# Fitting an antibody Fv to a BlaI/MecI/CopY family regulator

A surface that mixes aromatic rings, aliphatic groups, amides and charges poses a problem of balance: a binder has to cover the nonpolar parts without leaving buried polar groups short of partners. The site considered here, on a BlaI/MecI/CopY family transcriptional regulator, presented such a mixture across its helices, strands and a loop.

Target sequence: MNAQELNKRERQILDIIYQLHEASVQEVVDRIADAPSYNAIRVTMYLLENKGFLIHRREGAKYIFKAKKAKTEAGNSALDHILVTFFEGSIPKLVNSLMGSSSKNLSKQELKELEALIEKKKKQENNQS

Starting Fv: VH: QVQLQQSGAELVKPGASVKLSCKASGYTFTNYFIYWVKQRPGQGLEWIGEIFPASGSTNFNEKFKSKATLTVDKSSSTAYMQLSSLTSEDSAVYYCTRGDDSRYWGQGTLVTVSA VL: DIQMTQSPASLSVSVGETVTITCRASENIEKNLAWYQQKQGKSPQLLVYAASKLADGVPSRFSGSGSGTQYSLKINSLQSEDFGSYYCQHYVNDGHTFGGGTKLEIK

Computed backbone of the complex, before any changes:
Amino acid sequence: MNAQELNKRERQILDIIYQLHEASVQEVVDRIADAPSYNAIRVTMYLLENKGFLIHRREGAKYIFKAKKAKTEAGNSALDHILVTFFEGSIPKLVNSLMGSSSKNLSKQELKELEALIEKKKKQENNQS
Amino acid sequence: QVQLQQSGAELVKPGASVKLSCKASGYTFTNYFIYWVKQRPGQGLEWIGEIFPASGSTNFNEKFKSKATLTVDKSSSTAYMQLSSLTSEDSAVYYCTRGDDSRYWGQGTLVTVSA
Amino acid sequence: DIQMTQSPASLSVSVGETVTITCRASENIEKNLAWYQQKQGKSPQLLVYAASKLADGVPSRFSGSGSGTQYSLKINSLQSEDFGSYYCQHYVNDGHTFGGGTKLEIK
């Protein structure tokens, strides 16, 4: 992770690219309500690349940008930060908070999938002996 | 005030190379593209290409990709364009402009290629 | 590459008349289009960007419009200082193409 902080617009653009997986400049512009000019967004995307947050490939005359770090890796880093900062590093506390949220209800299928993940983890622990 | 000051007129022989300069002032040089534009006498404007000074990244009109080389010197806030293997078709005024919708233009540099 | 077809190539009109110049792009440029004025012996000057936004200091008698592949510059109540050449330019896809230009002559 680059030590430099991202400003609000840079962070917004990076999040949009994570959501889209990859994007042209115009595709980013289209996702921003009340967007600044095309050229302002383009400059910001080139600055993000220079800071090491984006890479690109060329398709004809067009650049297609994607995040340099995989979405999963970035997501895991954000989860670790939340876990440490708000839940004292406790996975049970984080999970309890998610399960207790009034805005989020787990389906029967999701509960079965969570049980399977826990059982898989228990089997992995036994195999390491 | 944003200014783009270009180097003086050039008289060169066919087959030679020339290096034109564009010195920027009044803004953060690394935060904007520099575009280069060609205009032959009595003709319209042609976009040559661009450079992003922060990274040195370039894009070119395919017509000019083998003709022009774009560089920058960040410490002097100066963009350069080298034109190689000159012919009479390269005789033109060359402009630099800042790429935020080309609001600011240099004064142009006349290049004359004469045997 | 996106091609720009600008028309007319030249136009002779009187002061006070209204002028419309058009540009057609070979594919959708999504309003990423600028208009420039160039007076004899001078650098080009930005008039309009984003198809319809006036640059600072440009008189309100100038207006831009259009979407998709069709764009126009309109000059109402033409003034003597408006003669010169006009160019459109797209700026999508990290390539940029000018239209062929329109020479505006005052009768």

All structures and effects on binding were computed with a model, and none were measured. Binder residues are marked VH or VL, and unmarked residues belong to the target. Numbering runs sequentially along each chain and follows no antibody convention. Each round mutated the working design, the best one up to that point, and was compared with it.

## Round 1: VL G95V

Valine replaced VL G95, a CDR-L3 residue with no lasting contact with the target. The mutation was predicted to be helpful and entered the working design.

The valine rested against loop residue A61, and neighboring VL D94 gained a hydrogen bond from its backbone to that of A61. The branched side chain probably added nonpolar contact while making CDR-L3 less flexible.

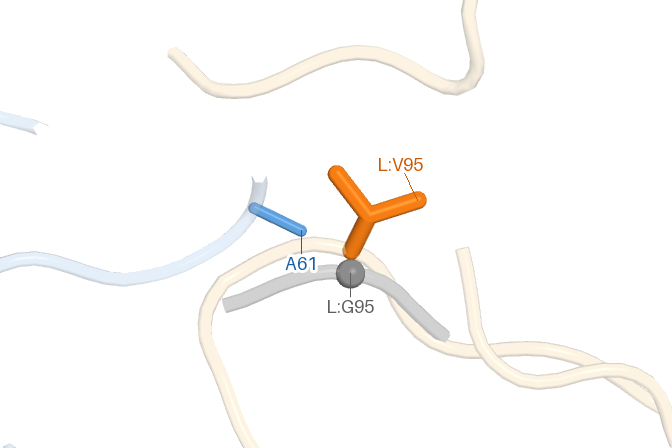
VL G95V beside A61, with the old residue in gray, the new side chain in orange and the target in blue. Throughout, dashed lines are the polar contacts of just the one model drawn; the description keeps to bonds found in a majority of the models.

## Round 2: VH D100T and VL N93M

VH D100 in CDR-H3 had only grazed N39, while VL N93 in CDR-L3 lay against A61 and K62 and made a backbone hydrogen bond to Y38. With threonine and methionine in their places, the variant ranked lower and was set aside.

VH T100 hydrogen-bonded to N39. VL M93 still met A61 and K62, but the bond to Y38 was gone. That loss may have outweighed the gain, although neither mutation was tested alone.

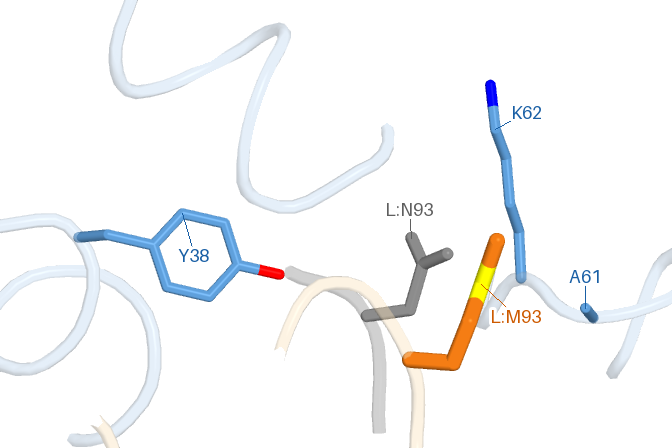
VL N93M with target residues Y38, A61 and K62.

## Round 3: VL N32I

In CDR-L1, VL N32 hydrogen-bonded to Q26 and leaned on Y38. Changing it to isoleucine was computed to be strongly unfavorable, so the asparagine stayed.

Isoleucine touched both residues but offered no polar group to Q26. Elsewhere, VH Y35 gained a hydrogen bond to R42, while the VL D94 salt bridge to R42 disappeared, as did the bonds from VH N59 to R58 and VH D101 to N39. The amide may have helped align the wider interface.

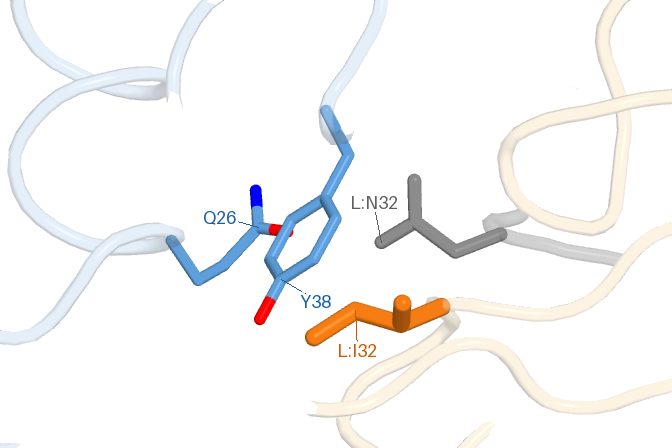
VL N32I next to Q26 and Y38 of the target.

## Round 4: VH N59F

Phenylalanine took the place of VH N59, a CDR-H2 residue that hydrogen-bonded to Y46 and R58. This variant ranked far lower and was dropped.

The ring lay against Y46 and Y63 but could not reproduce the amide's bonds. Although some contacts appeared elsewhere, VH F52 left V43, and VL D94 lost its hydrogen bonds to Y46 and A61. Despite the surrounding tyrosines, the spot seemed to suit a compact polar group.

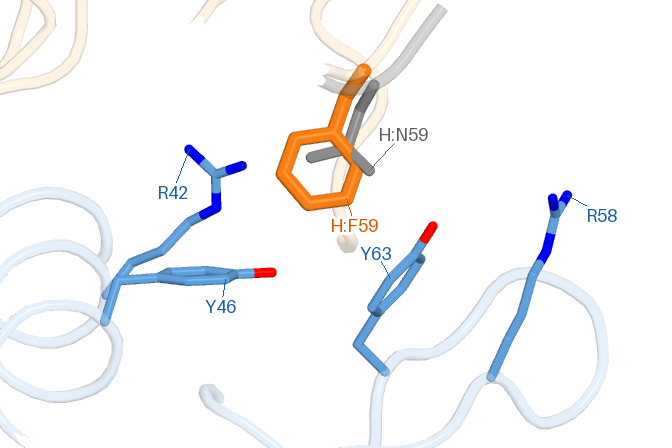
VH N59F among target residues R42, Y46, R58 and Y63.

## Round 5: VH E50A and VH F52R

Two CDR-H2 residues changed together: VH E50, which formed a salt bridge with R42, and VH F52, which covered V43, Y46 and L47. The pair was predicted to be very harmful and was not kept.

The variant could not be placed reliably on the target, so its contacts were unknown. Removing an acid near R42 and putting a positive charge over a nonpolar patch were both plausible causes, and this round could not separate them.

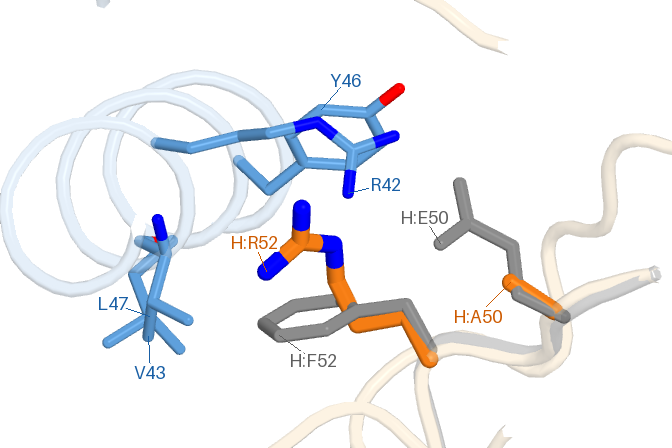
VH E50A and VH F52R, laid onto the earlier design's pose, with R42, V43, Y46 and L47.

## Round 6: VH E50Y

This time VH E50, the salt-bridge partner of R42, was mutated alone, to tyrosine. The result was computed to be highly unfavorable, and glutamate was retained.

The tyrosine only brushed R42 and Y46. VH Y35 picked up a hydrogen bond to R42, but VH N59 lost its bonds to Y46 and R58, and VH F52 came away from V43. Both the missing charge and the ring's bulk probably contributed.

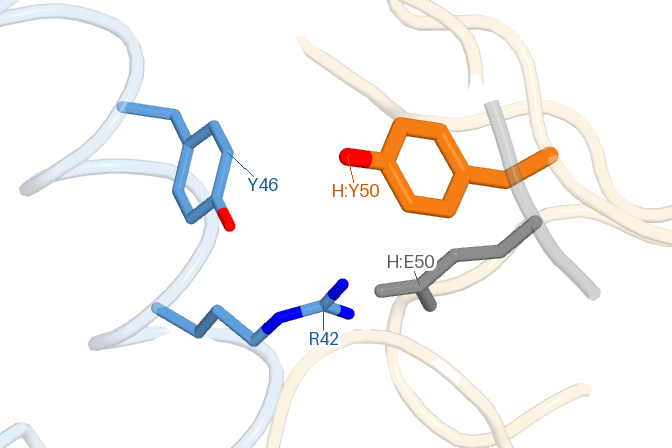
VH E50Y shown with target residues R42 and Y46.

## Round 7: VL V92A

VL V92 in CDR-L3, in marginal contact with Y38, was shortened to alanine. The mutation was predicted to be harmless but brought no clear gain, and the working design kept valine.

The alanine made a backbone hydrogen bond to Y38, while VL N93 lost its own and VL D94 lost its bond to Y46 and its packing against Y63. These changes may have roughly balanced, with the valine side chain contributing little at this stage.

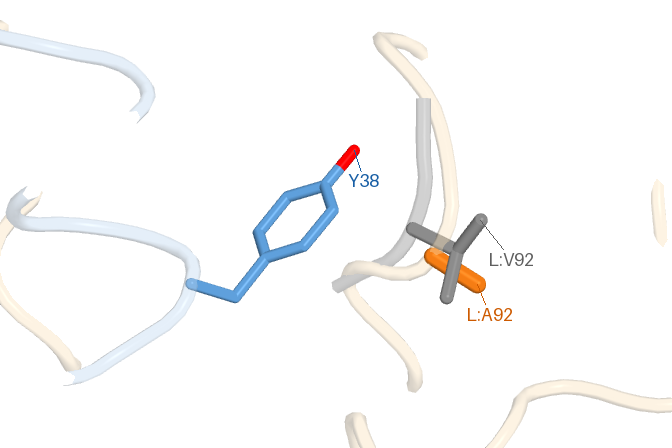
VL V92A alongside the target's Y38.

## Round 8: VH N31G and VL D94M

VH N31 in CDR-H1 sat at the fringe of V43 and L47. VL D94 in CDR-L3 formed a salt bridge with R42 and hydrogen bonds with Y46 and the backbones of A61 and Y63. Changed to glycine and methionine respectively, they gave a variant that ranked about level with the working design and was not adopted.

VH G31 skimmed V43. VL M94 kept the backbone bond to A61 and lay against R58, A61 and Y63, though VL V95 left A61 and VH N59 lost its bond to Y46. Methionine's packing may have made up for the lost polar contacts, or the two mutations may have offset each other.

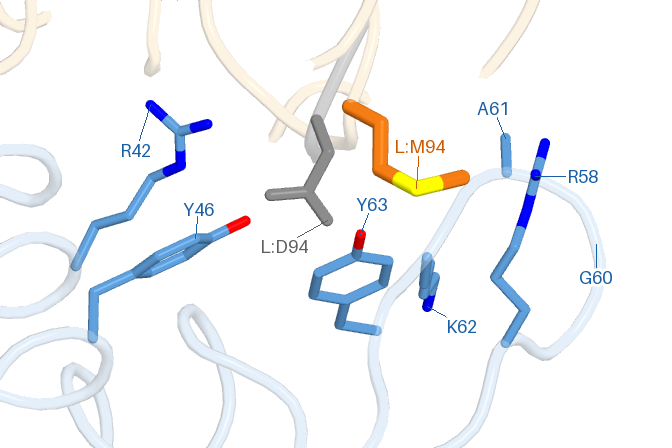
VL D94M with nearby target residues, including R42, Y46, R58, A61 and Y63.

## Round 9: VH F33V and VH S55N

The ring of VH F33 in CDR-H1 spanned R42, V43 and Y46, whereas VH S55 in CDR-H2 hardly reached N50. Substituting valine and asparagine was predicted to be severely harmful, and both were discarded.

The Fv settled in a shifted position, with VH V33 against N39 and V43, and VH N55 hydrogen-bonded to T44 and touching L47. VH F52 no longer covered Y46 or L47. Losing the large ring may have let the binder slide, though the asparagine could also have drawn it over.

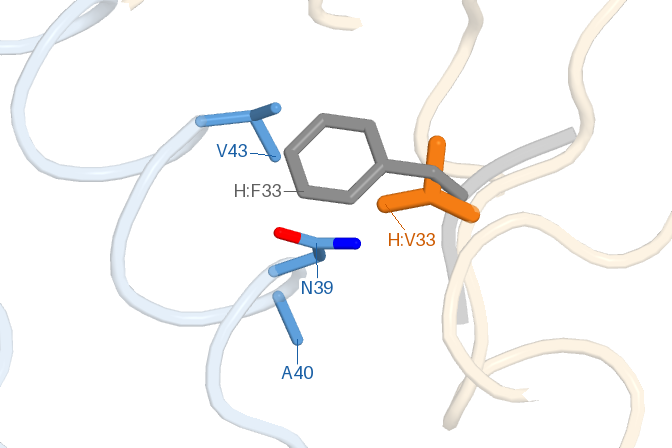
VH F33V near N39, A40 and V43, with the old binder laid onto the new pose.

## Round 10: VH S57L and VL E30Y

Leucine replaced VH S57 in CDR-H2, which had scarcely met Y46, and tyrosine replaced VL E30 in CDR-L1, which touched Q26 and lay close to the target's acidic D30. The double mutant ranked higher and became the working design.

VH L57 reached Y46 and H56, VL Y30 stayed on Q26, and VL V92 now packed against Y38. Added nonpolar contact and relief of charge repulsion were both reasonable explanations, and neither mutation could be credited alone.

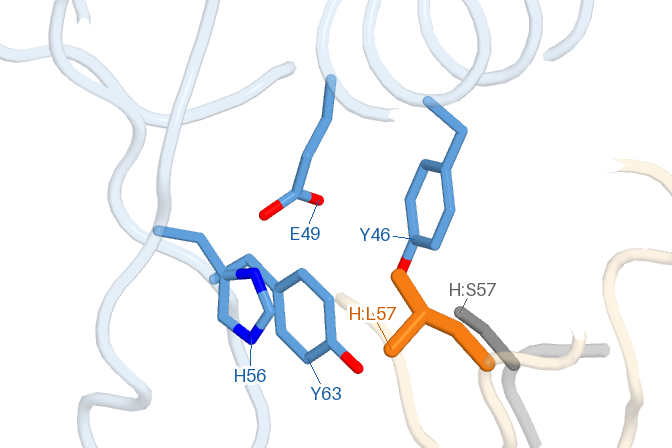
VH S57L with target residues Y46, E49, H56 and Y63.

## Round 11: VL N93G

VL N93, then touching K62 and making a backbone hydrogen bond to Y38, was reduced to glycine. The change was computed to be unfavorable and went no further.

Glycine made backbone bonds to both Y38 and R42, but the K62 contact vanished and VL V92 slipped off Y38. Backbone bonding alone was apparently insufficient. Asparagine may have helped shape the loop, which would also fit the methionine variant of round 2.

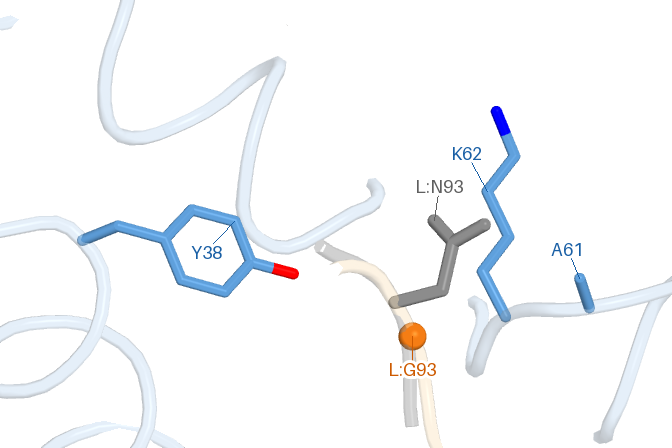
VL N93G near Y38, A61 and K62 of the target.

## Round 12: VL V92L

VL V92, by now resting on Y38, was lengthened to leucine. This mutation was computed to be favorable and was carried forward.

Leucine touched Q26 as well as Y38, and VL N93 gained a backbone hydrogen bond to R42. Since alanine had made little difference earlier, the benefit probably came from reaching surface that neither shorter side chain could cover.

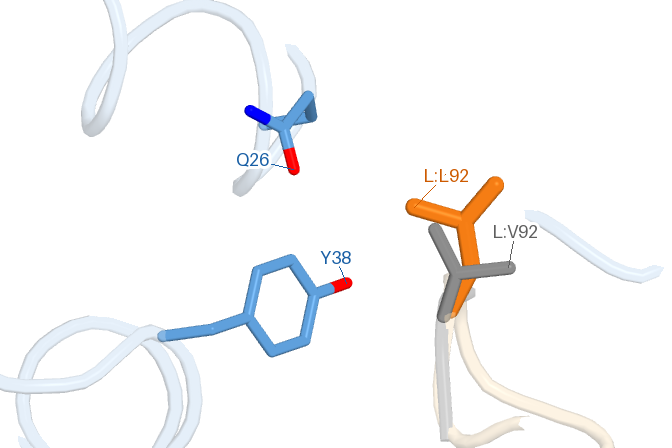
VL V92L with target residues Q26 and Y38.

## Round 13: VH F52G

Mutation to glycine removed the VH F52 ring that lay over V43, Y46 and L47. The variant ranked far lower, leaving the working design unchanged.

Glycine made no persistent contact. VH N59 also lost its bond to Y46 and its packing against Y63, and VH D101 lost its bond to N39. The ring likely both buried the nonpolar patch and supported the heavy chain's other contacts.

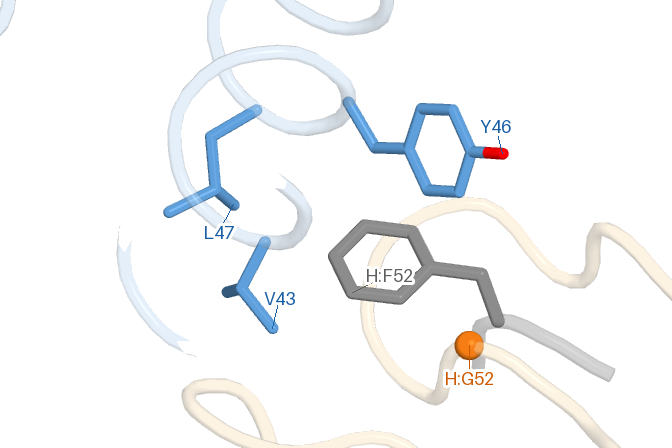
VH F52G and the target residues V43, Y46 and L47.

## Round 14: VL Y91P

Proline was introduced at VL Y91, a CDR-L3 residue in contact with Y38 and N39. It was predicted to be very harmful, and the tyrosine remained.

Proline touched the same residues, so the local contacts did not explain the drop. Farther off, VH F52 left V43, VH S55 left N50, and VH L57 traded H56 for Y63. A smaller side chain on a constrained backbone may have altered how the whole Fv sat.

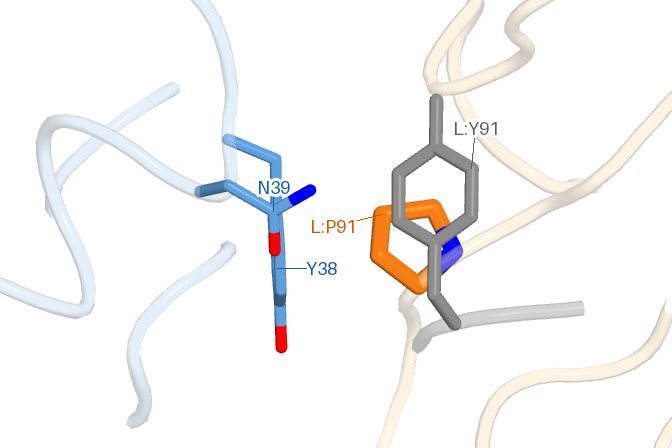
VL Y91P beside the target's Y38 and N39.

## Round 15: VH F52Y

Tyrosine added a hydroxyl to the VH F52 ring, which covered V43, Y46 and L47. The variant ranked lower and was not taken up.

The new ring kept Y46 and L47 but lost V43, and the VL N93 backbone bond to R42 disappeared. Accommodating a polar group may have displaced the ring. Together with the glycine and arginine variants, this suggested a preference for a large, wholly nonpolar side chain.

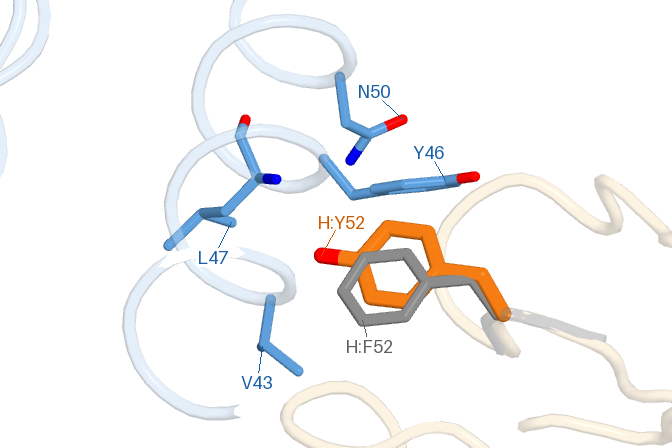
VH F52Y with target residues V43, Y46, L47 and N50.

## The final design

The working design from round 12 was the best overall. It carried VH S57L, VL E30Y, VL V92L and VL G95V, ranked far higher than the starting Fv, and had a confidently predicted interface.

Final Fv: VH: QVQLQQSGAELVKPGASVKLSCKASGYTFTNYFIYWVKQRPGQGLEWIGEIFPASGLTNFNEKFKSKATLTVDKSSSTAYMQLSSLTSEDSAVYYCTRGDDSRYWGQGTLVTVSA VL: DIQMTQSPASLSVSVGETVTITCRASENIYKNLAWYQQKQGKSPQLLVYAASKLADGVPSRFSGSGSGTQYSLKINSLQSEDFGSYYCQHYLNDVHTFGGGTKLEIK

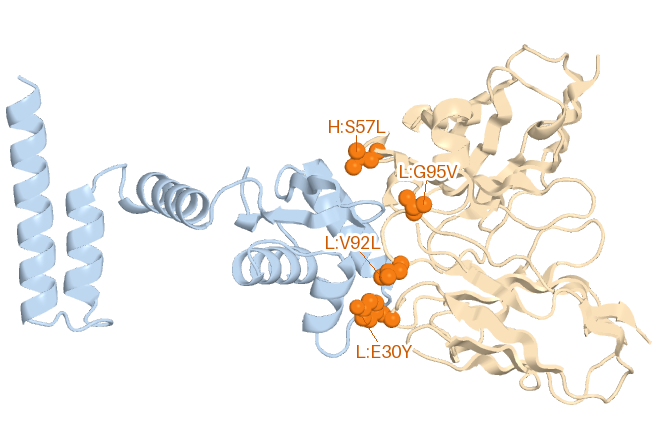
The whole final complex, with the target in pale blue, the binder in pale orange and the side chains that differ from the start as orange spheres.

## What this target wants from a binder

The predictions favored aromatic cover on the helical face, with phenylalanine at VH 52 over V43, Y46 and L47, and tyrosine at VL 91 against Y38 and N39. VH F33 probably belonged to this core too, although it was only changed as part of a pair.

Around those rings, they favored matched polar partners: an acid at VH 50 for R42, and small amides at VL 32 for Q26 and at VH 59 for Y46, R58 and Y63. Asparagine was also preferred at VL 93. VL D94 made extensive contacts, yet a double mutant with methionine there ranked about the same.

The predicted gains came where contact had been sparse or charges were mismatched. Valine suited VL 95 beside A61, leucine suited VL 92 beside Q26 and Y38, and leucine at VH 57 helped as a pair with an uncharged tyrosine at VL 30. The changes to avoid, by these predictions, were swapping the polar side chains at VH 50, VH 59 or VL 32 for hydrophobic or aromatic ones, removing or adding polarity to the VH 52 ring, and placing proline at VL 91 or glycine at VL 93.